# A nanobody against a Bacteroidota ribonuclease P protein

The binder covers a surface where a helix lies beside a β-sheet, mixing hydrophobic and acidic side chains with nearby lysines and arginines. It belongs to the protein component of ribonuclease P from Bacteroidota.

Target sequence: MSFSYPKKEKLKSQKLIEKLFSEGKSIGAYPLRIVYLKSNFEDDTRFKTGVSVSKRNFKNAVDRNHIKRLLREAYRLNKAVYFNNILSSYALMILYIGKDGTDFESINTKMKDLLDAFSKKVSETK

Starting nanobody (VHH): QVQLQESGGGLVQAGGSLRLSCAKSGRTLSRYTVGWFRQAPGKEREFVAAIYARNGSTNYADSVKGRFTILRDKGMNTAYLQMNSLEPEDTAVYYCAAQRINIADMSFDEFWGQGTQVTVSS

All structures and binding outcomes here are computed predictions, not laboratory measurements. Numbering runs sequentially along each chain rather than following an antibody scheme. Each trial edits the incumbent, the best nanobody so far, and is compared with it.

## Trial 1

Q: The binder's Thr33 (CDR1) touches target Ser22, and its Ile101 (CDR3) touches target Ile17 and Phe21. What happens with tryptophan in place of Thr33 and methionine in place of Ile101?

A: The variant comes out behind in the prediction, so the incumbent stays. No reliable pose emerges. Tryptophan may crowd the helix, but the edits cannot be judged separately.

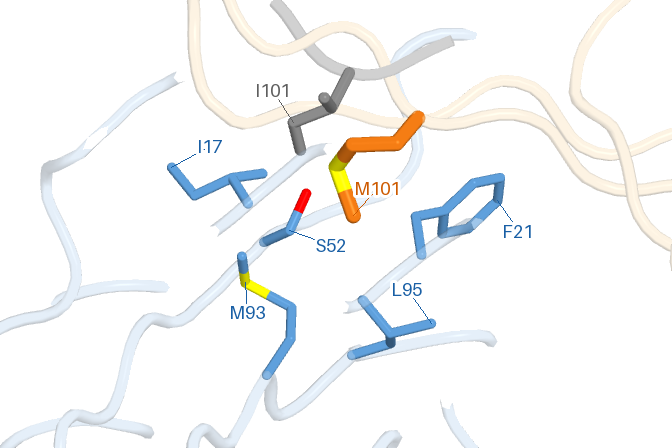
Methionine (orange) in place of Ile101 (gray), with target residues including Ile17 and Phe21 in blue. In every panel, a dashed line is a polar contact in that particular model; only those that persist from model to model count as bonds in the text.

## Trial 2

Q: Phe111 in CDR3 rests against target Arg56. How does tryptophan in place of Phe111 fare?

A: Predicted binding is essentially unchanged, and phenylalanine stays. Tryptophan meets the same arginine, suggesting that either aromatic face serves.

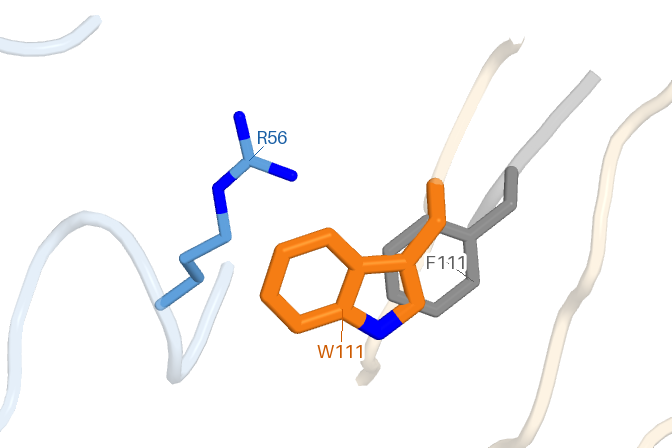
Tryptophan in place of Phe111, beside target Arg56.

## Trial 3

Q: Phe108 in CDR3 contacts target Phe21, Ser52, Val53, Ser54 and Leu95, and its backbone hydrogen-bonds to that of target Val53 and Lys55. What does valine in place of Phe108 do?

A: Predicted binding is sharply reduced, and the edit is dropped. The variant has no trustworthy placement. Valine is probably too short to fill the space between helix and sheet.

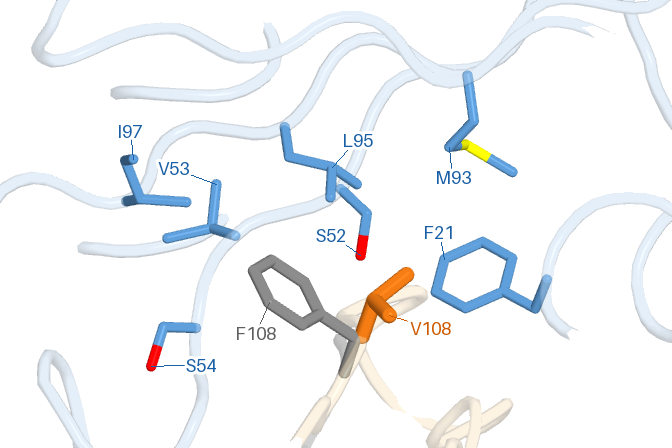
Valine in place of Phe108, overlaid on the incumbent's pose near target Phe21 and Leu95.

## Trial 4

Q: Met106 in CDR3 touches target Met93 and hydrogen-bonds through its backbone to target Ser52 and Val53, beside Phe108's site. What about tyrosine in place of Met106 and isoleucine in place of Phe108?

A: The pair falls far behind in the prediction and is discarded. Its pose is uncertain. Losing the Phe108 ring could be enough, so tyrosine's effect remains unknown.

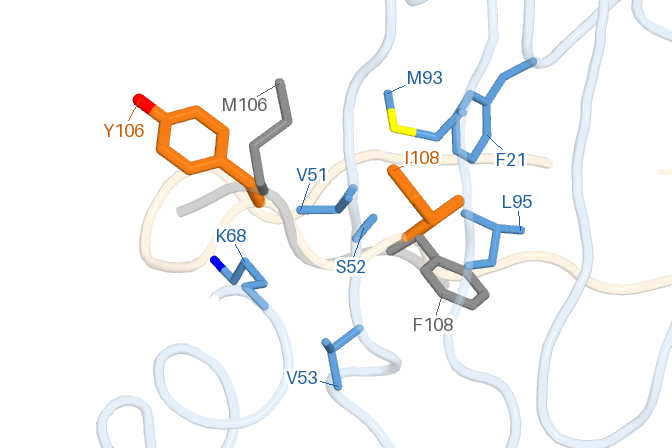
Tyrosine in place of Met106 and isoleucine in place of Phe108, overlaid on the incumbent's pose near target Phe21, Val53 and Met93.

## Trial 5

Q: Phe108 lies against target Phe21 and Leu95. What follows from asparagine in place of Phe108?

A: Predicted binding is greatly reduced, so phenylalanine remains. No dependable complex is modelled. A small polar amide likely matches these hydrophobic neighbours poorly.

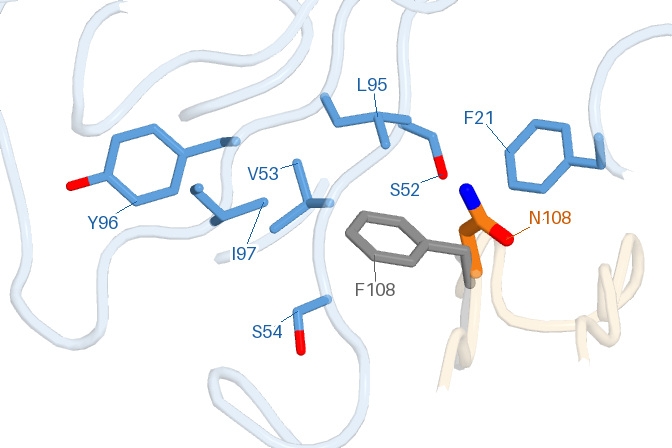
Asparagine in place of Phe108, overlaid on the incumbent's pose near target Phe21 and Leu95.

## Trial 6

Q: Thr33 touches target Ser22, Ser107 (CDR3) touches target Lys55, and Phe108 spans helix and sheet. What results from valine in place of Thr33, tyrosine in place of Ser107 and leucine in place of Phe108?

A: The incumbent stays, with the variant far behind in the prediction. Its position on the target is unresolved. The missing Phe108 ring is again a suspect, though any of the edits could contribute.

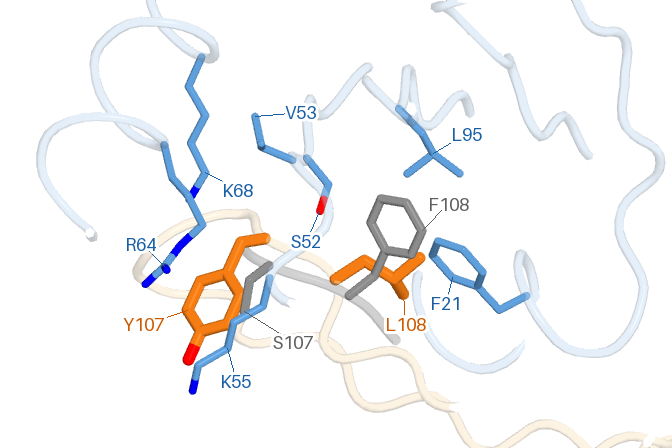
Leucine in place of Phe108 and tyrosine in place of Ser107, near target Phe21, Lys55 and Leu95.

## Trial 7

Q: Tyr52 (CDR2) touches target Lys19 and Ser22 and hydrogen-bonds to target Glu23. Ile101 meets target Ile17 and Phe21, while Asp109 (CDR3) grazes target Lys55 and Arg56. What about serine in place of Tyr52, leucine in place of Ile101 and tyrosine in place of Asp109?

A: Predicted binding is much reduced, and no edit is kept. The model finds no convincing pose. Serine probably cannot reach target Glu23, but its share of the loss is unknown.

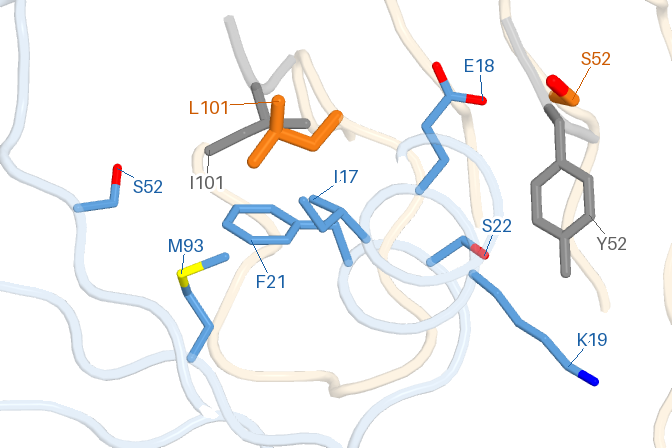
Serine in place of Tyr52 and leucine in place of Ile101, overlaid on the incumbent's pose near target Ile17, Lys19 and Phe21.

## Trial 8

Q: Tyr52 hydrogen-bonds to target Glu23, whereas Arg100 (CDR3) has no consistent target partner. How do arginine in place of Tyr52 and histidine in place of Arg100 compare?

A: The prediction puts them about level with the incumbent, which stays. Arg52 forms a salt bridge with target Glu18, and His100 makes no lasting contact. Engaging one glutamate may compensate for releasing the other.

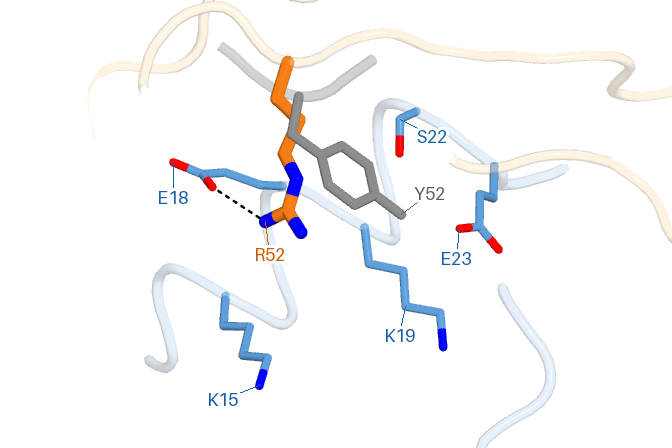
Arginine in place of Tyr52, near target Glu18 and Glu23.

## Trial 9

Q: Met106 and Phe108 pair with the target's strand edge, and Glu110 (CDR3) forms a salt bridge with target Arg33. What happens with glycine in place of Met106, isoleucine in place of Phe108 and phenylalanine in place of Glu110?

A: This variant comes out far behind in the prediction and is set aside. No credible pose appears. Losing hydrophobic bulk and a charge pair while loosening the backbone could all matter.

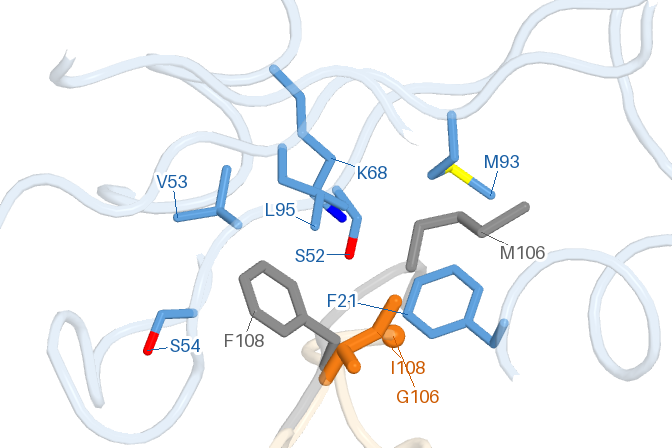
Isoleucine in place of Phe108 and glycine in place of Met106, overlaid on the incumbent's pose near target Phe21, Met93 and Leu95.

## Trial 10

Q: Asn55 in CDR2 makes no persistent target contact. What does aspartate in place of Asn55 do?

A: Predicted binding is improved, and the variant becomes the incumbent. Asp55 also lacks a steady partner, so contacts do not explain the gain. Longer-range attraction to this basic target is one possibility.

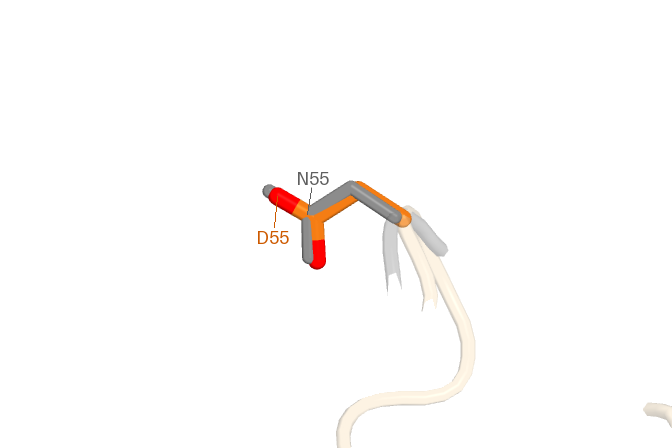
Aspartate in place of Asn55, with no target residue close enough to draw.

## Trial 11

Q: In the incumbent, Arg54 (CDR2) touches target Gln14, and Asp109 brushes target Phe21, Lys55 and Arg56. What about tyrosine in place of Arg54 and glutamate in place of Asp109?

A: The pair comes out ahead in the prediction, and both edits carry forward. Tyr54 lies against target Lys15 and Glu18, with a backbone hydrogen bond to the latter; Glu109 only skims target Lys55. A neutral ring plausibly suits the lysine's neighbourhood better than arginine, although neither edit is isolated.

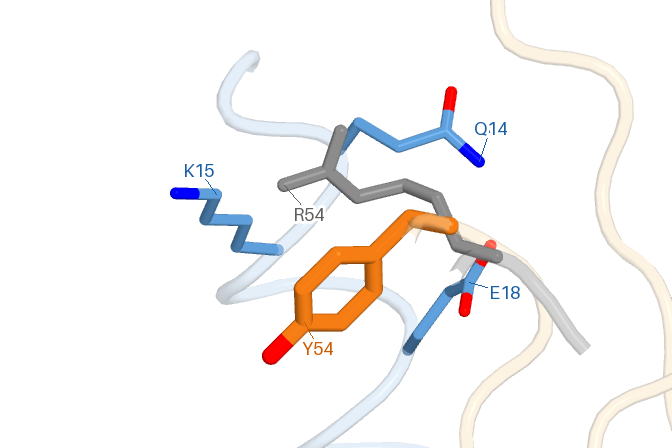
Tyrosine in place of Arg54, near target Gln14, Lys15 and Glu18.

## Trial 12

Q: Gln99 (CDR3) touches target Phe21 and hydrogen-bonds to its backbone; Thr28 (CDR1) and Asn102 (CDR3) have no regular partners. What comes of serine in place of Thr28, phenylalanine in place of Gln99 and aspartate in place of Asn102?

A: Predicted binding is improved, giving a new incumbent with all these edits. Phe99 covers target Phe21 and Ser22, while Ser28 stays clear. Salt bridges join Asp102 to target Lys55 and the binder's Asp105 to target Lys68. The binder's Glu44 loses its bridge to target Lys121, and Ser107 leaves target Arg64. Aromatic packing and charge pairing may both help.

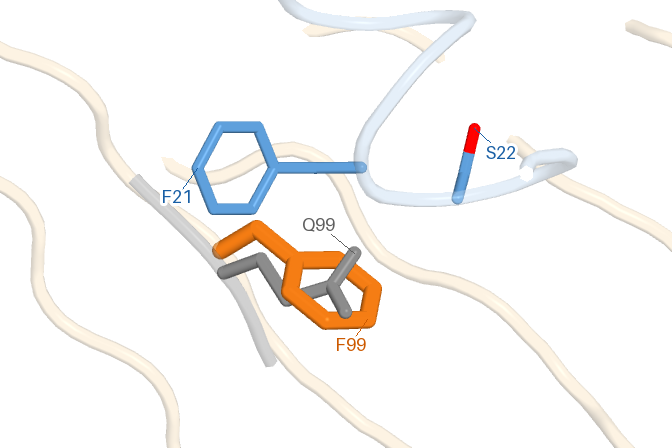
Phenylalanine in place of Gln99, beside target Phe21 and Ser22.

## Trial 13

Q: Ser107 touches target Lys55, and Phe108 contacts target Phe21, Leu95 and the strand edge. How do aspartate in place of Ser107 and leucine in place of Phe108 fare?

A: They come out behind in the prediction and are not kept. Asp107 forms salt bridges with target Arg64 and Lys68, but the Asp102 bridge and Asp105's bridge to target Arg64 disappear. Leu108 keeps the backbone bonds but loses packing against target Ser52 through Ser54. The new charge pairs seemingly fail to offset these losses.

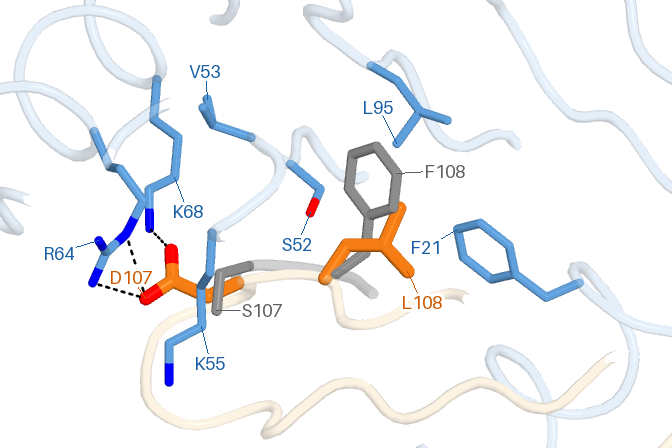
Leucine in place of Phe108 and aspartate in place of Ser107, near target Phe21, Arg64 and Lys68.

## Trial 14

Q: Tyr52 now touches target Glu18 and Lys19 and hydrogen-bonds to target Glu23. What is the effect of isoleucine in place of Tyr52?

A: Predicted binding is strongly reduced, so tyrosine stays. Ile52 touches only target Glu18. The binder's Phe37 and Phe99 lose target Ser22, and Phe108 loses target Phe21. This position probably needs a long side chain with a polar tip to engage a glutamate, which tyrosine and arginine both offer.

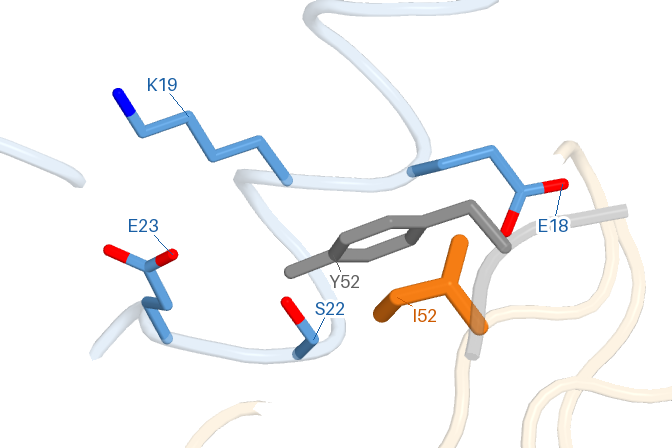
Isoleucine in place of Tyr52, near target Glu18, Lys19 and Glu23.

## Trial 15

Q: Ile101 sits against target Ile17 and Phe21. What happens with tyrosine in place of Ile101?

A: The variant comes out ahead in the prediction and becomes the incumbent. Tyr101 keeps those contacts, reaches target Met93 and adds a backbone hydrogen bond to target Gln14. Met106 gains contact with target Lys68, while the Asp102 bridge is lost and the binder's Ile103 leaves target Gln14 and Ile17. The larger ring likely covers the hydrophobic patch more fully.

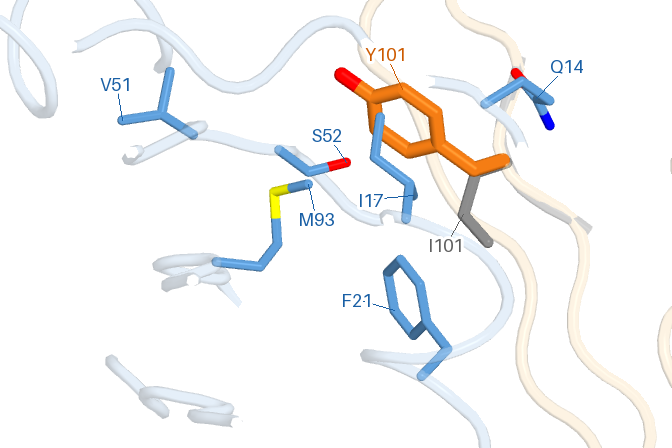
Tyrosine in place of Ile101, near target Gln14, Ile17, Phe21 and Met93.

## Trial 16

Q: Phe108 contacts target Phe21, Leu95 and Ser52 through Ser54, with backbone bonds along the strand edge. What does leucine in place of Phe108 do alone?

A: Predicted binding is greatly reduced, and the incumbent stands. Leu108 touches only target Phe21 and loses its backbone bonds. Glu110 and Phe111 let go of target Arg56, although Ile103 returns to the helix. The ring apparently helps hold this stretch of CDR3 against the strand.

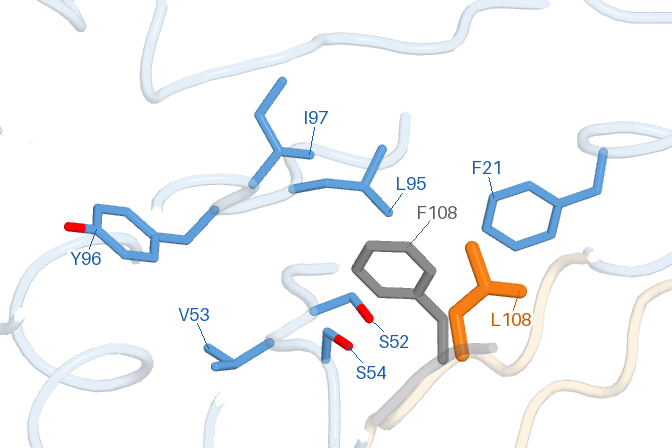
Leucine in place of Phe108, near target Phe21, Val53 and Leu95.

## What this target wants

The best design comes from trial 15, with a confidently modelled interface and predicted binding far better than the start's. It carries the new residues Ser28, Tyr54, Asp55, Phe99, Tyr101, Asp102 and Glu109.

Final sequence: QVQLQESGGGLVQAGGSLRLSCAKSGRSLSRYTVGWFRQAPGKEREFVAAIYAYDGSTNYADSVKGRFTILRDKGMNTAYLQMNSLEPEDTAVYYCAAFRYDIADMSFEEFWGQGTQVTVSS

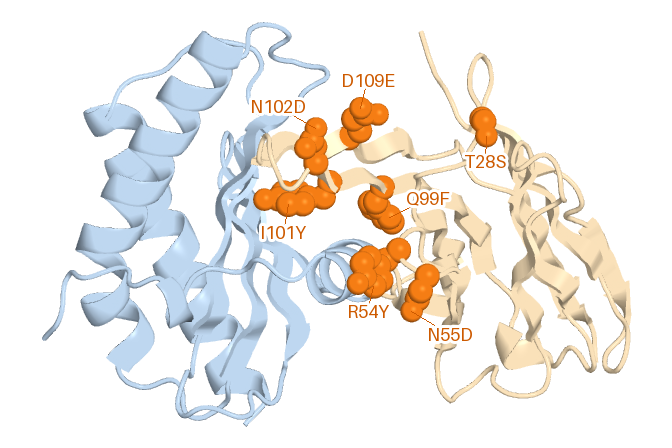
The final complex, with the target pale blue, the binder pale orange and side chains that differ from the start as orange spheres.

The predictions favor aromatic side chains around target Phe21. Phe108 is central, spanning helix and sheet while its backbone and that of Met106 pair with the strand edge. Tyr101 extends the coverage to target Ile17 and Met93. Phe99 fits alongside and Tyr54 lies against target Lys15, though each arrived with other edits.

At binder position 52 they favor a long, polar-tipped side chain that reaches target Glu23 or Glu18. At binder position 111, phenylalanine and tryptophan do about equally well. Acids suit the basic rim: in the final model, the binder's Asp55, Asp105 and Glu110 pair with target Lys15, Arg64 and Arg33, respectively.

The predictions argue against smaller, non-aromatic replacements for Phe108, against a short hydrophobic replacement for Tyr52, and against counting on new salt bridges to make up for lost aromatic packing.